# Fitting a minibinder to a tRNA deaminase

The target is tRNA-specific adenosine deaminase from Bacillota, an enzyme that converts adenosine to inosine in tRNA. The site is mostly one helix, flanked by a strand and parts of other helices.

Target sequence: MVEKYMKMALLEAKKAYCEDEIPVGCVIVHKNEIIACGYNEKESKNSAIRHAEIVAIEAACGKLGSWRLDDCDLYVTLEPCMMCLGAIIEARIKNVYFGTKNNSEQMYDKIRVKSFVNLIFVNSGSCSKILSDFFVNKRKK

Starting 82-residue binder: MSAVDELKEIIDEEEDLDDYFKEFLKEMVEDLAELMEEFREDDPDAREWIIDSLDWLLNTYLPEHKKESKKVIKRFEKEYER

Folding the sequences together gives this model.
């Protein structure tokens, strides 16, 4: 199940890639059913905060009619930044699966984030590759 | 020929896409088909998401083939109903 949901998050990331956005995708699962998806919309919406996780969290809250997502798991292709992790914690999401590490977010270890949320690395070469391909191809354009 | 193969042929026919992007889109179609097989029995929201994703992809990047693509997407959905 984890691999399948990460693959769906990767497909959301590919949608971001198609729109020339940094290719990050996210799905939110409630009781083994997908209730929301999102991909990075920062450039297309002129919004500094519309990361894949924020888009997906807002959609999940709308779907459930609640601000609480405490029975949900979040799958995202790139390790969340501090902003998105804050949103995840505020939504009460227990488990976050991520497909590639975000080197600029290593400060998690210094802030004891793990007392609030389970961050689970699901090492995915495909999640890493789409990001690498995006930045290589931007340099050629 | 399968609906997947027809979708990939529609992508290959696009004159304004380079070979790298054509392969990227064809990989998306294959990934969506694989997920459709994995969800075929038990998750109607996931199946709907897969169909919407195919429609989004083809209508956004292949608008000149929209009518043909919609027919093929309907066949794709029927191929995975059992």
């Amino acid at each position: 199940m984890v691999e399948k949901y990460m693959k769906m998050a990767l497909l959301e990331a590919k949608k971001a890639y198609c729109e020339d956005e940094i290719p990050v995708g996210c799905v939110i699962v409630h009781k083994n059913e997908i209730i929301a998806c999102g991909y990075n919309e920062k450039e297309s919406k002129n919004s500094a905060i519309r990361h894949a996780e924020i888009v997906a969290i807002e959609a999940a809250c709308g779907k459930l009619g609640s601000w609480r997502l405490d029975d949900c798991d979040l799958y995202v292709t790139l390790e969340p930044c501090m902003m998105c992790l804050g949103a995840i914690i505020e939504a009460r999401i227990k488990n976050v699966y991520f497909g590639t590490k975000n080197n600029s977010e290593q400060m998690y270890d210094k802030i004891r984030v793990k007392s609030f949320v389970n961050l689970i690395f699901v090492n995915s070469g495909s999640c890493s590759k789409i990001l690498s391909d995006f930045f290589v191809n931007k340099r050629k354009k | 020929m399968s609906a997947v193969d027809e979708l990939k042929e529609i992508i290959d026919e696009e004159e304004d896409l380079d070979d790298y992007f054509k392969e990227f889109l064809k990989e998306m179609v294959e990934d969506l088909a694989e997920l459709m097989e994995e969800f075929r029995e038990d998750d109607p929201d996931a199946r709907e998401w897969i169909i919407d994703s195919l429609d989004w992809l083809l209508n956004t990047y292949l608008p000149e083939h929209k009518k043909e693509s919609k027919k093929v997407i309907k066949r794709f959905e029927k191929e995975y109903e059992r």

The binder's second and third helices cover the target's M8, L11 and C18, nonpolar residues set among charged ones such as K7, K14, K15 and E19. Every structure and outcome here comes from computation, not experiment. Each design mutates the best binder so far, called the baseline.

## Along the target's central helix

What does L25->R/F39->I/S53->D do? It underperforms the start by a wide margin in silico. Originally, binder F39 rests against target K4, Y5 and M8, S53 hydrogen-bonds to target K15, and L25 grazes target C18. The variant cannot be placed reliably, so the cause stays open.

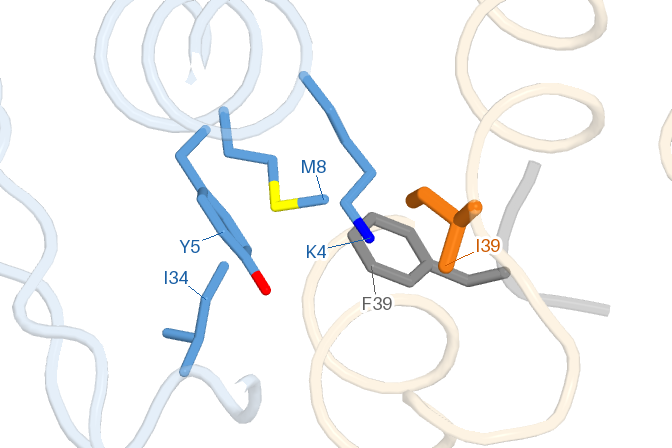
F39->I near target K4, Y5, M8 and I34, with the old side chain gray, the new one orange and target residues blue. Throughout, dashed lines are the polar contacts of just the one model drawn; the description keeps to bonds found in a majority of the models.

How about Y20->R/F21->R/W56->F? This is computed to be strongly unfavorable. The original rings meet target D133, C18 and the K15/E19 pair, respectively. No dependable pose emerges to show what their replacements do.

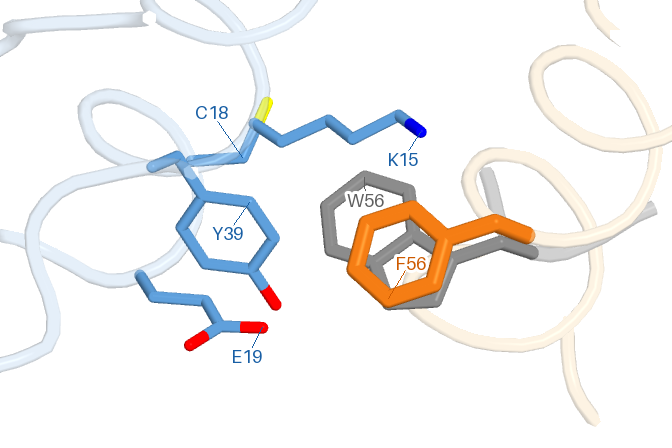
W56->F beside target K15, C18, E19 and Y39.

What happens with W56->Y alone? It underperforms in silico. Tyrosine still lies against target K15 and trades packing on E19 for a hydrogen bond, while binder F24 loses target I130. The new bond apparently does not repay the altered packing.

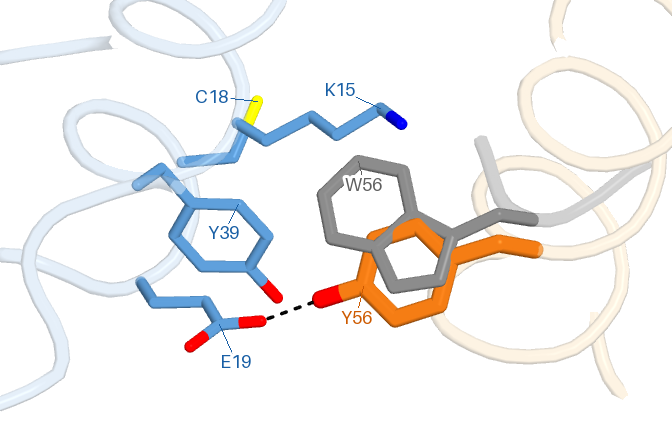
W56->Y beside target K15, C18, E19 and Y39.

How does F24->I/M28->R/L35->M fare? It is computed to be highly unfavorable. In the baseline, these second-helix residues cover the target from K4 to C18. Arginine beside target K14 could be repulsive, but without a trustworthy pose that is a guess.

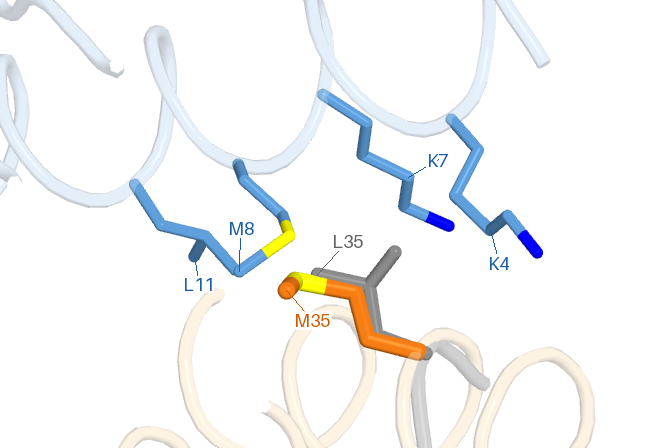
L35->M near target K4, K7, M8 and L11, with the variant laid onto the earlier pose.

What about W49->A, on the third helix? It outperforms the start in silico and becomes the baseline. Tryptophan contacts target M8, L11, E12 and C37, hydrogen-bonding to E12, whereas alanine only brushes M8 and C37. Binder I50 now reaches target M8, suggesting that removing the bulky ring lets the helix settle differently.

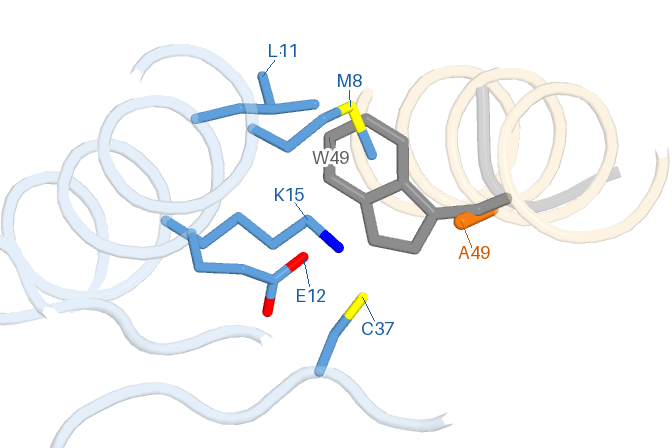
W49->A among target M8, L11, E12, K15 and C37.

And S53->A, one turn along? It underperforms sharply in silico. Serine's hydrogen bond to target K15 gives way to a nonpolar contact with target L11. The hydroxyl seems valuable in this baseline.

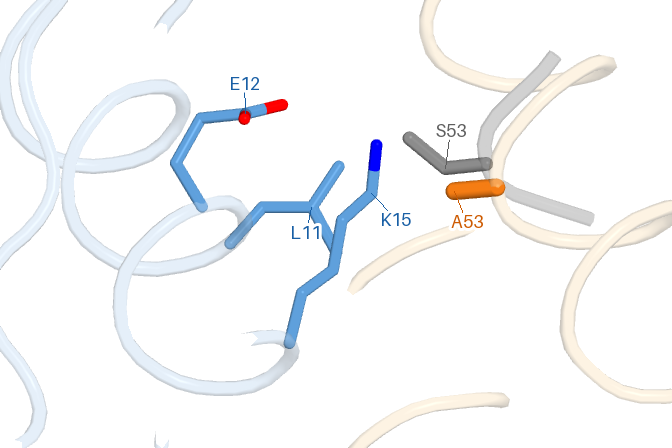
S53->A near target L11, E12 and K15.

## The strand edge and the helix face

What comes of S2->N/D45->T/T60->Q? It is computed to be strongly favorable, and all three mutations carry forward. Binder D45 pairs with target K63 but sits near the like-charged E33. Neutral threonine instead rests on E33 and hydrogen-bonds to the target's I34 backbone. Binder Q60 gains a hydrogen bond to target E19, while N2 makes no lasting contact. Reduced repulsion and the new bonds may both contribute.

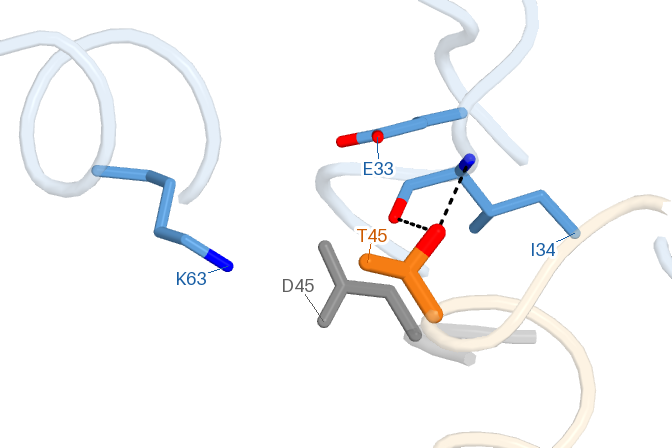
D45->T beside target E33, I34 and K63.

Where does Y20->H/S53->A/D55->E land? It underperforms the baseline in silico. Histidine loses tyrosine's hydrogen bond, here made to target Y17, and alanine again gives up the bond to target K15. Binder position 55 has no steady partner either way, so the lost bonds are likelier causes.

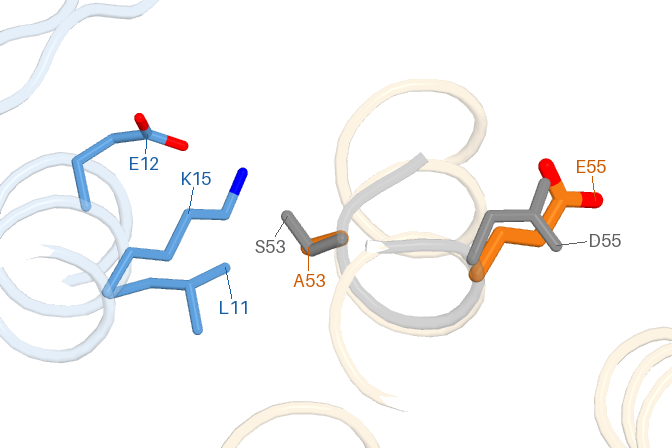
S53->A and D55->E with target L11, E12 and K15.

What of F21->K/S53->A/K78->R? The design is computed to be very unfavorable. Lysine replaces ring packing on target C18 with a hydrogen bond to its backbone, and binder position 78 stays out of contact. The serine bond to target K15 disappears, as does binder D42's salt bridge to target K4.

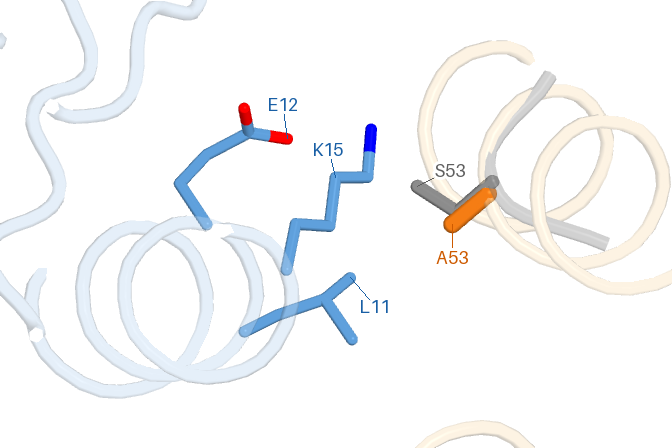
S53->A facing target L11, E12 and K15.

How does F21->K/F24->I/E37->K compare? It underperforms in silico. Isoleucine keeps target Y17 and C18 but misses K14, and binder K21 only skims target C18 and D20. Binder position 37 has no stable partner. Lost aromatic packing may outweigh a new salt bridge between binder E27 and target K14.

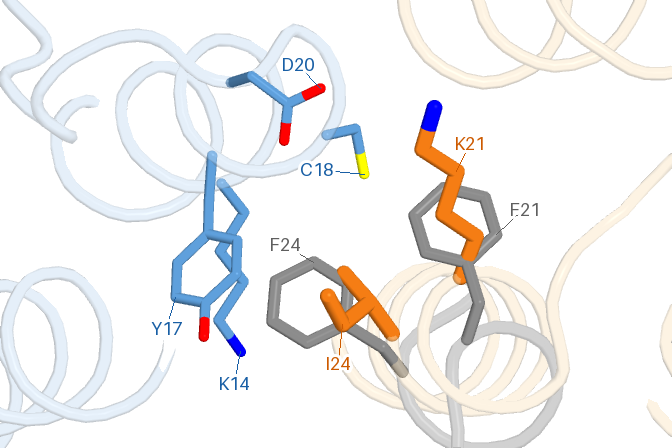
F24->I and F21->K near target K14, Y17, C18 and D20.

What follows from T45->D/A49->W/Q60->T? It underperforms heavily in silico. Aspartate is back beside target E33, the glutamine bond to target E19 is gone, and with tryptophan restored, binder I50 loses target M8. Only N2 now distinguishes this binder from the start, so that residue alone seems insufficient for the earlier gain.

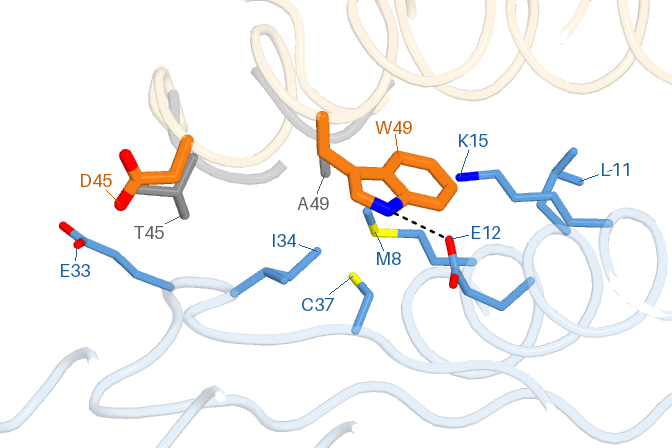
A49->W and T45->D with target residues including M8, E12, E33 and I34.

And D31->L/L35->E/A49->Y? This is computed to be deeply unfavorable, and its placement is uncertain. It removes the acid paired with target K14, puts charge where leucine meets target K7, M8 and L11, and adds bulk at binder position 49. Any of these could matter.

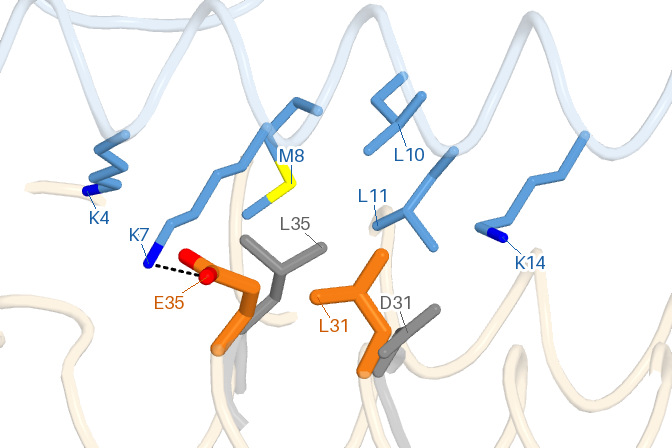
L35->E and D31->L along target K4, K7, M8, L10, L11 and K14.

## Around target K15, Y17 and C18

What does F21->K/L25->A/W56->V bring? It outperforms the baseline in silico and takes its place. Binder positions 21 and 25 let go of target C18, and K21 sits near the like-charged target K141. Valine keeps target K15 and E19 but loses C18 and a hydrogen bond to Y39. Binder Y20 gains contacts with target Y17 and D133, though the contacts do not readily explain the improvement.

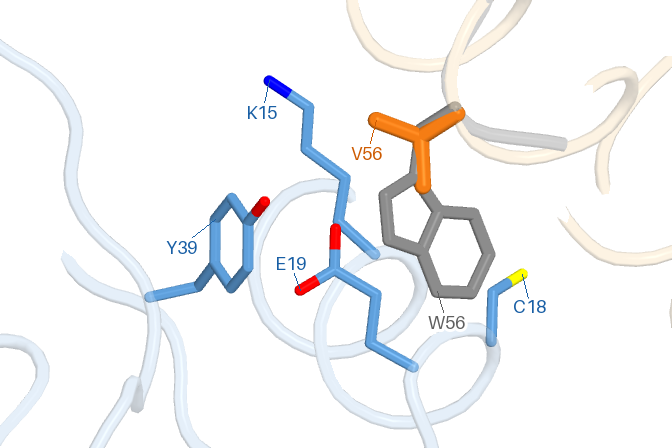
W56->V near target K15, C18, E19 and Y39, with the old binder laid onto the new pose.

How does A46->E/L57->A/Y61->W turn out? It is computed to be strongly unfavorable. Binder A57 and W61 both touch target C18, with tryptophan also reaching Y17. Glutamate bonds to the target's I34 backbone but lies against acidic E33, and binder T45 loses its hold on I34. Disruption at the strand is a plausible cause.

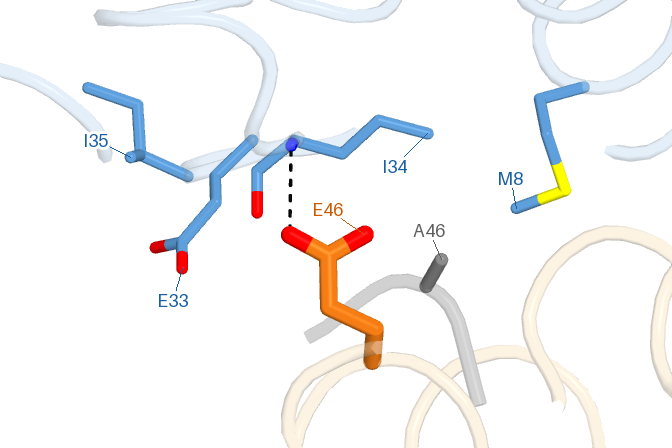
A46->E beside target M8, E33, I34 and I35.

What about D52->H? It performs about level in silico, so the baseline stays. Histidine still lies against target K15, replacing the salt bridge with a hydrogen bond. Binder S53 loses its own bond to that lysine, with no evident net cost.

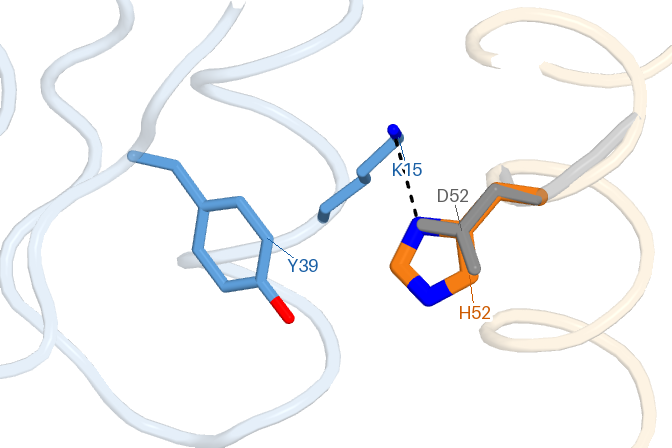
D52->H next to target K15 and Y39.

Where does Y20->H/L32->S/S53->A lead? It is computed to be favorable and becomes the baseline. Histidine exchanges a hydrogen bond to target D133 for bonds to Y17 and N137. Binder S32 mostly withdraws from target L11, while A53 keeps packing against target L11 and K15 without serine's bond. Binder M28 also reaches K15. Either the other mutations compensate for S53->A, or the hydroxyl matters less in this setting.

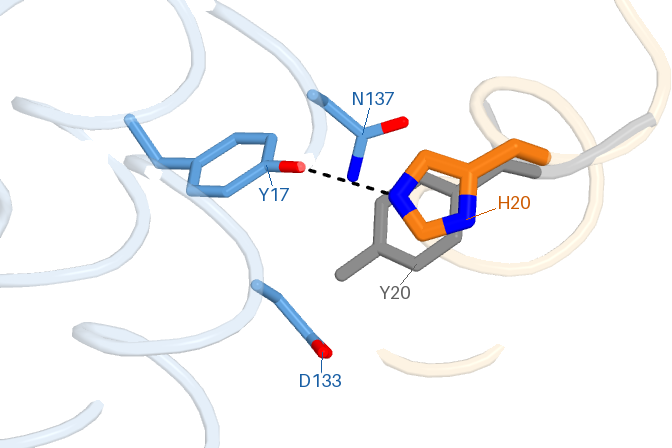
Y20->H among target Y17, D133 and N137.

## The flanks of the site

What is the effect of S32->K/D43->A/D52->S? It underperforms greatly in silico. In the binder's loop, alanine loses aspartate's contacts with target E33 and I34, including a backbone hydrogen bond. Binder S52 offers target K15 a hydrogen bond in place of a salt bridge, while position 32 still just grazes target L11. Removing either acid could be costly.

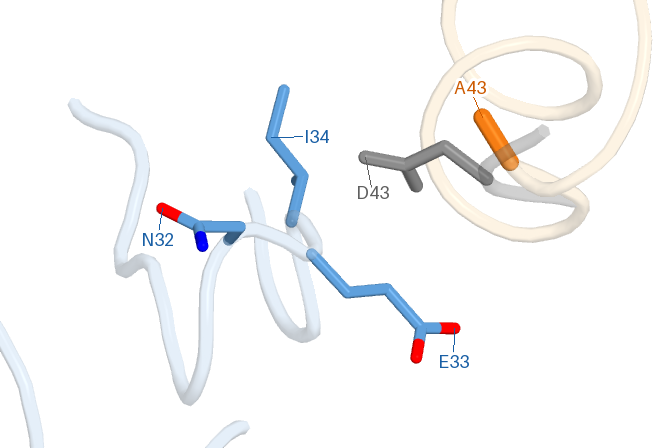
D43->A near target N32, E33 and I34.

How does E34->K/T45->W/Y61->G do? It is computed to be highly unfavorable. Lysine breaks the salt bridge to target K7, and glycine leaves target C18. Tryptophan leans on target K63 but lacks threonine's hydrogen bonds to K63 and the I34 backbone. With losses so widespread, no single mutation can be blamed.

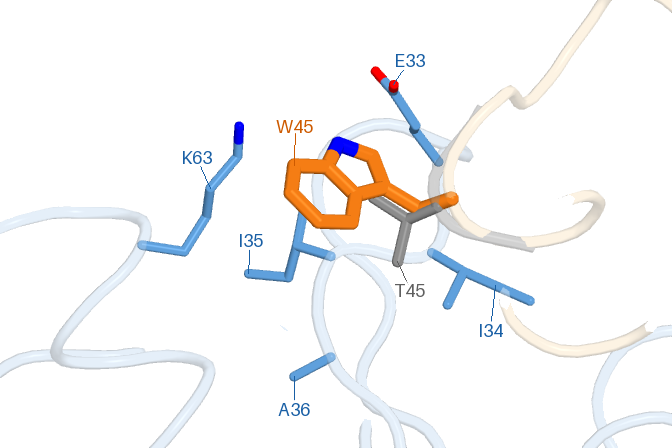
T45->W beside target E33, I34, I35, A36 and K63.

## What this target wants

The best design carries S2->N/Y20->H/F21->K/L25->A/L32->S/D45->T/W49->A/S53->A/W56->V/T60->Q. It far outperforms the start in silico, with a confidently predicted interface.

Its sequence: MNAVDELKEIIDEEEDLDDHKKEFAKEMVEDSAELMEEFREDDPTAREAIIDALDVLLNQYLPEHKKESKKVIKRFEKEYER

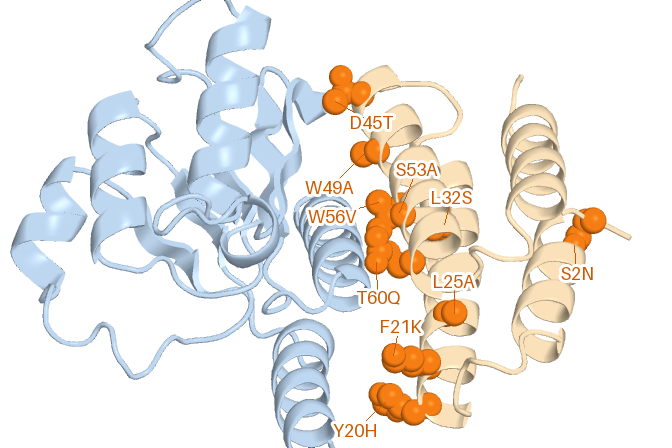
The final complex, with the target pale blue, the binder pale orange and side chains that differ from the start as orange spheres.

The predictions favor a nonpolar stripe of binder F24, M28, L35 and F39 along the target helix, with Y61 against target C18. Binder acids D31, E34 and D52 pair with target K14, K7 and K15, although histidine does about as well at 52. The other residues here change only in combinations, so their individual importance is inferred.

At the strand, the predictions favor compact polar groups, binder D43 and T45, that hydrogen-bond to the target's I34 backbone. At the opposite end, binder H20 bonds to target Y17 and N137, while V56 and Q60 lie against target E19.

The clearest single preference is for alanine over tryptophan at binder position 49, despite the lost contacts. Position 53 appears to depend on its surroundings, with alanine costly alone in an early baseline yet present in the best design. The predictions argue against tyrosine at 56 and, more tentatively, against bulk at 45, acids at 45 or 46 near target E33, and charges within the nonpolar stripe.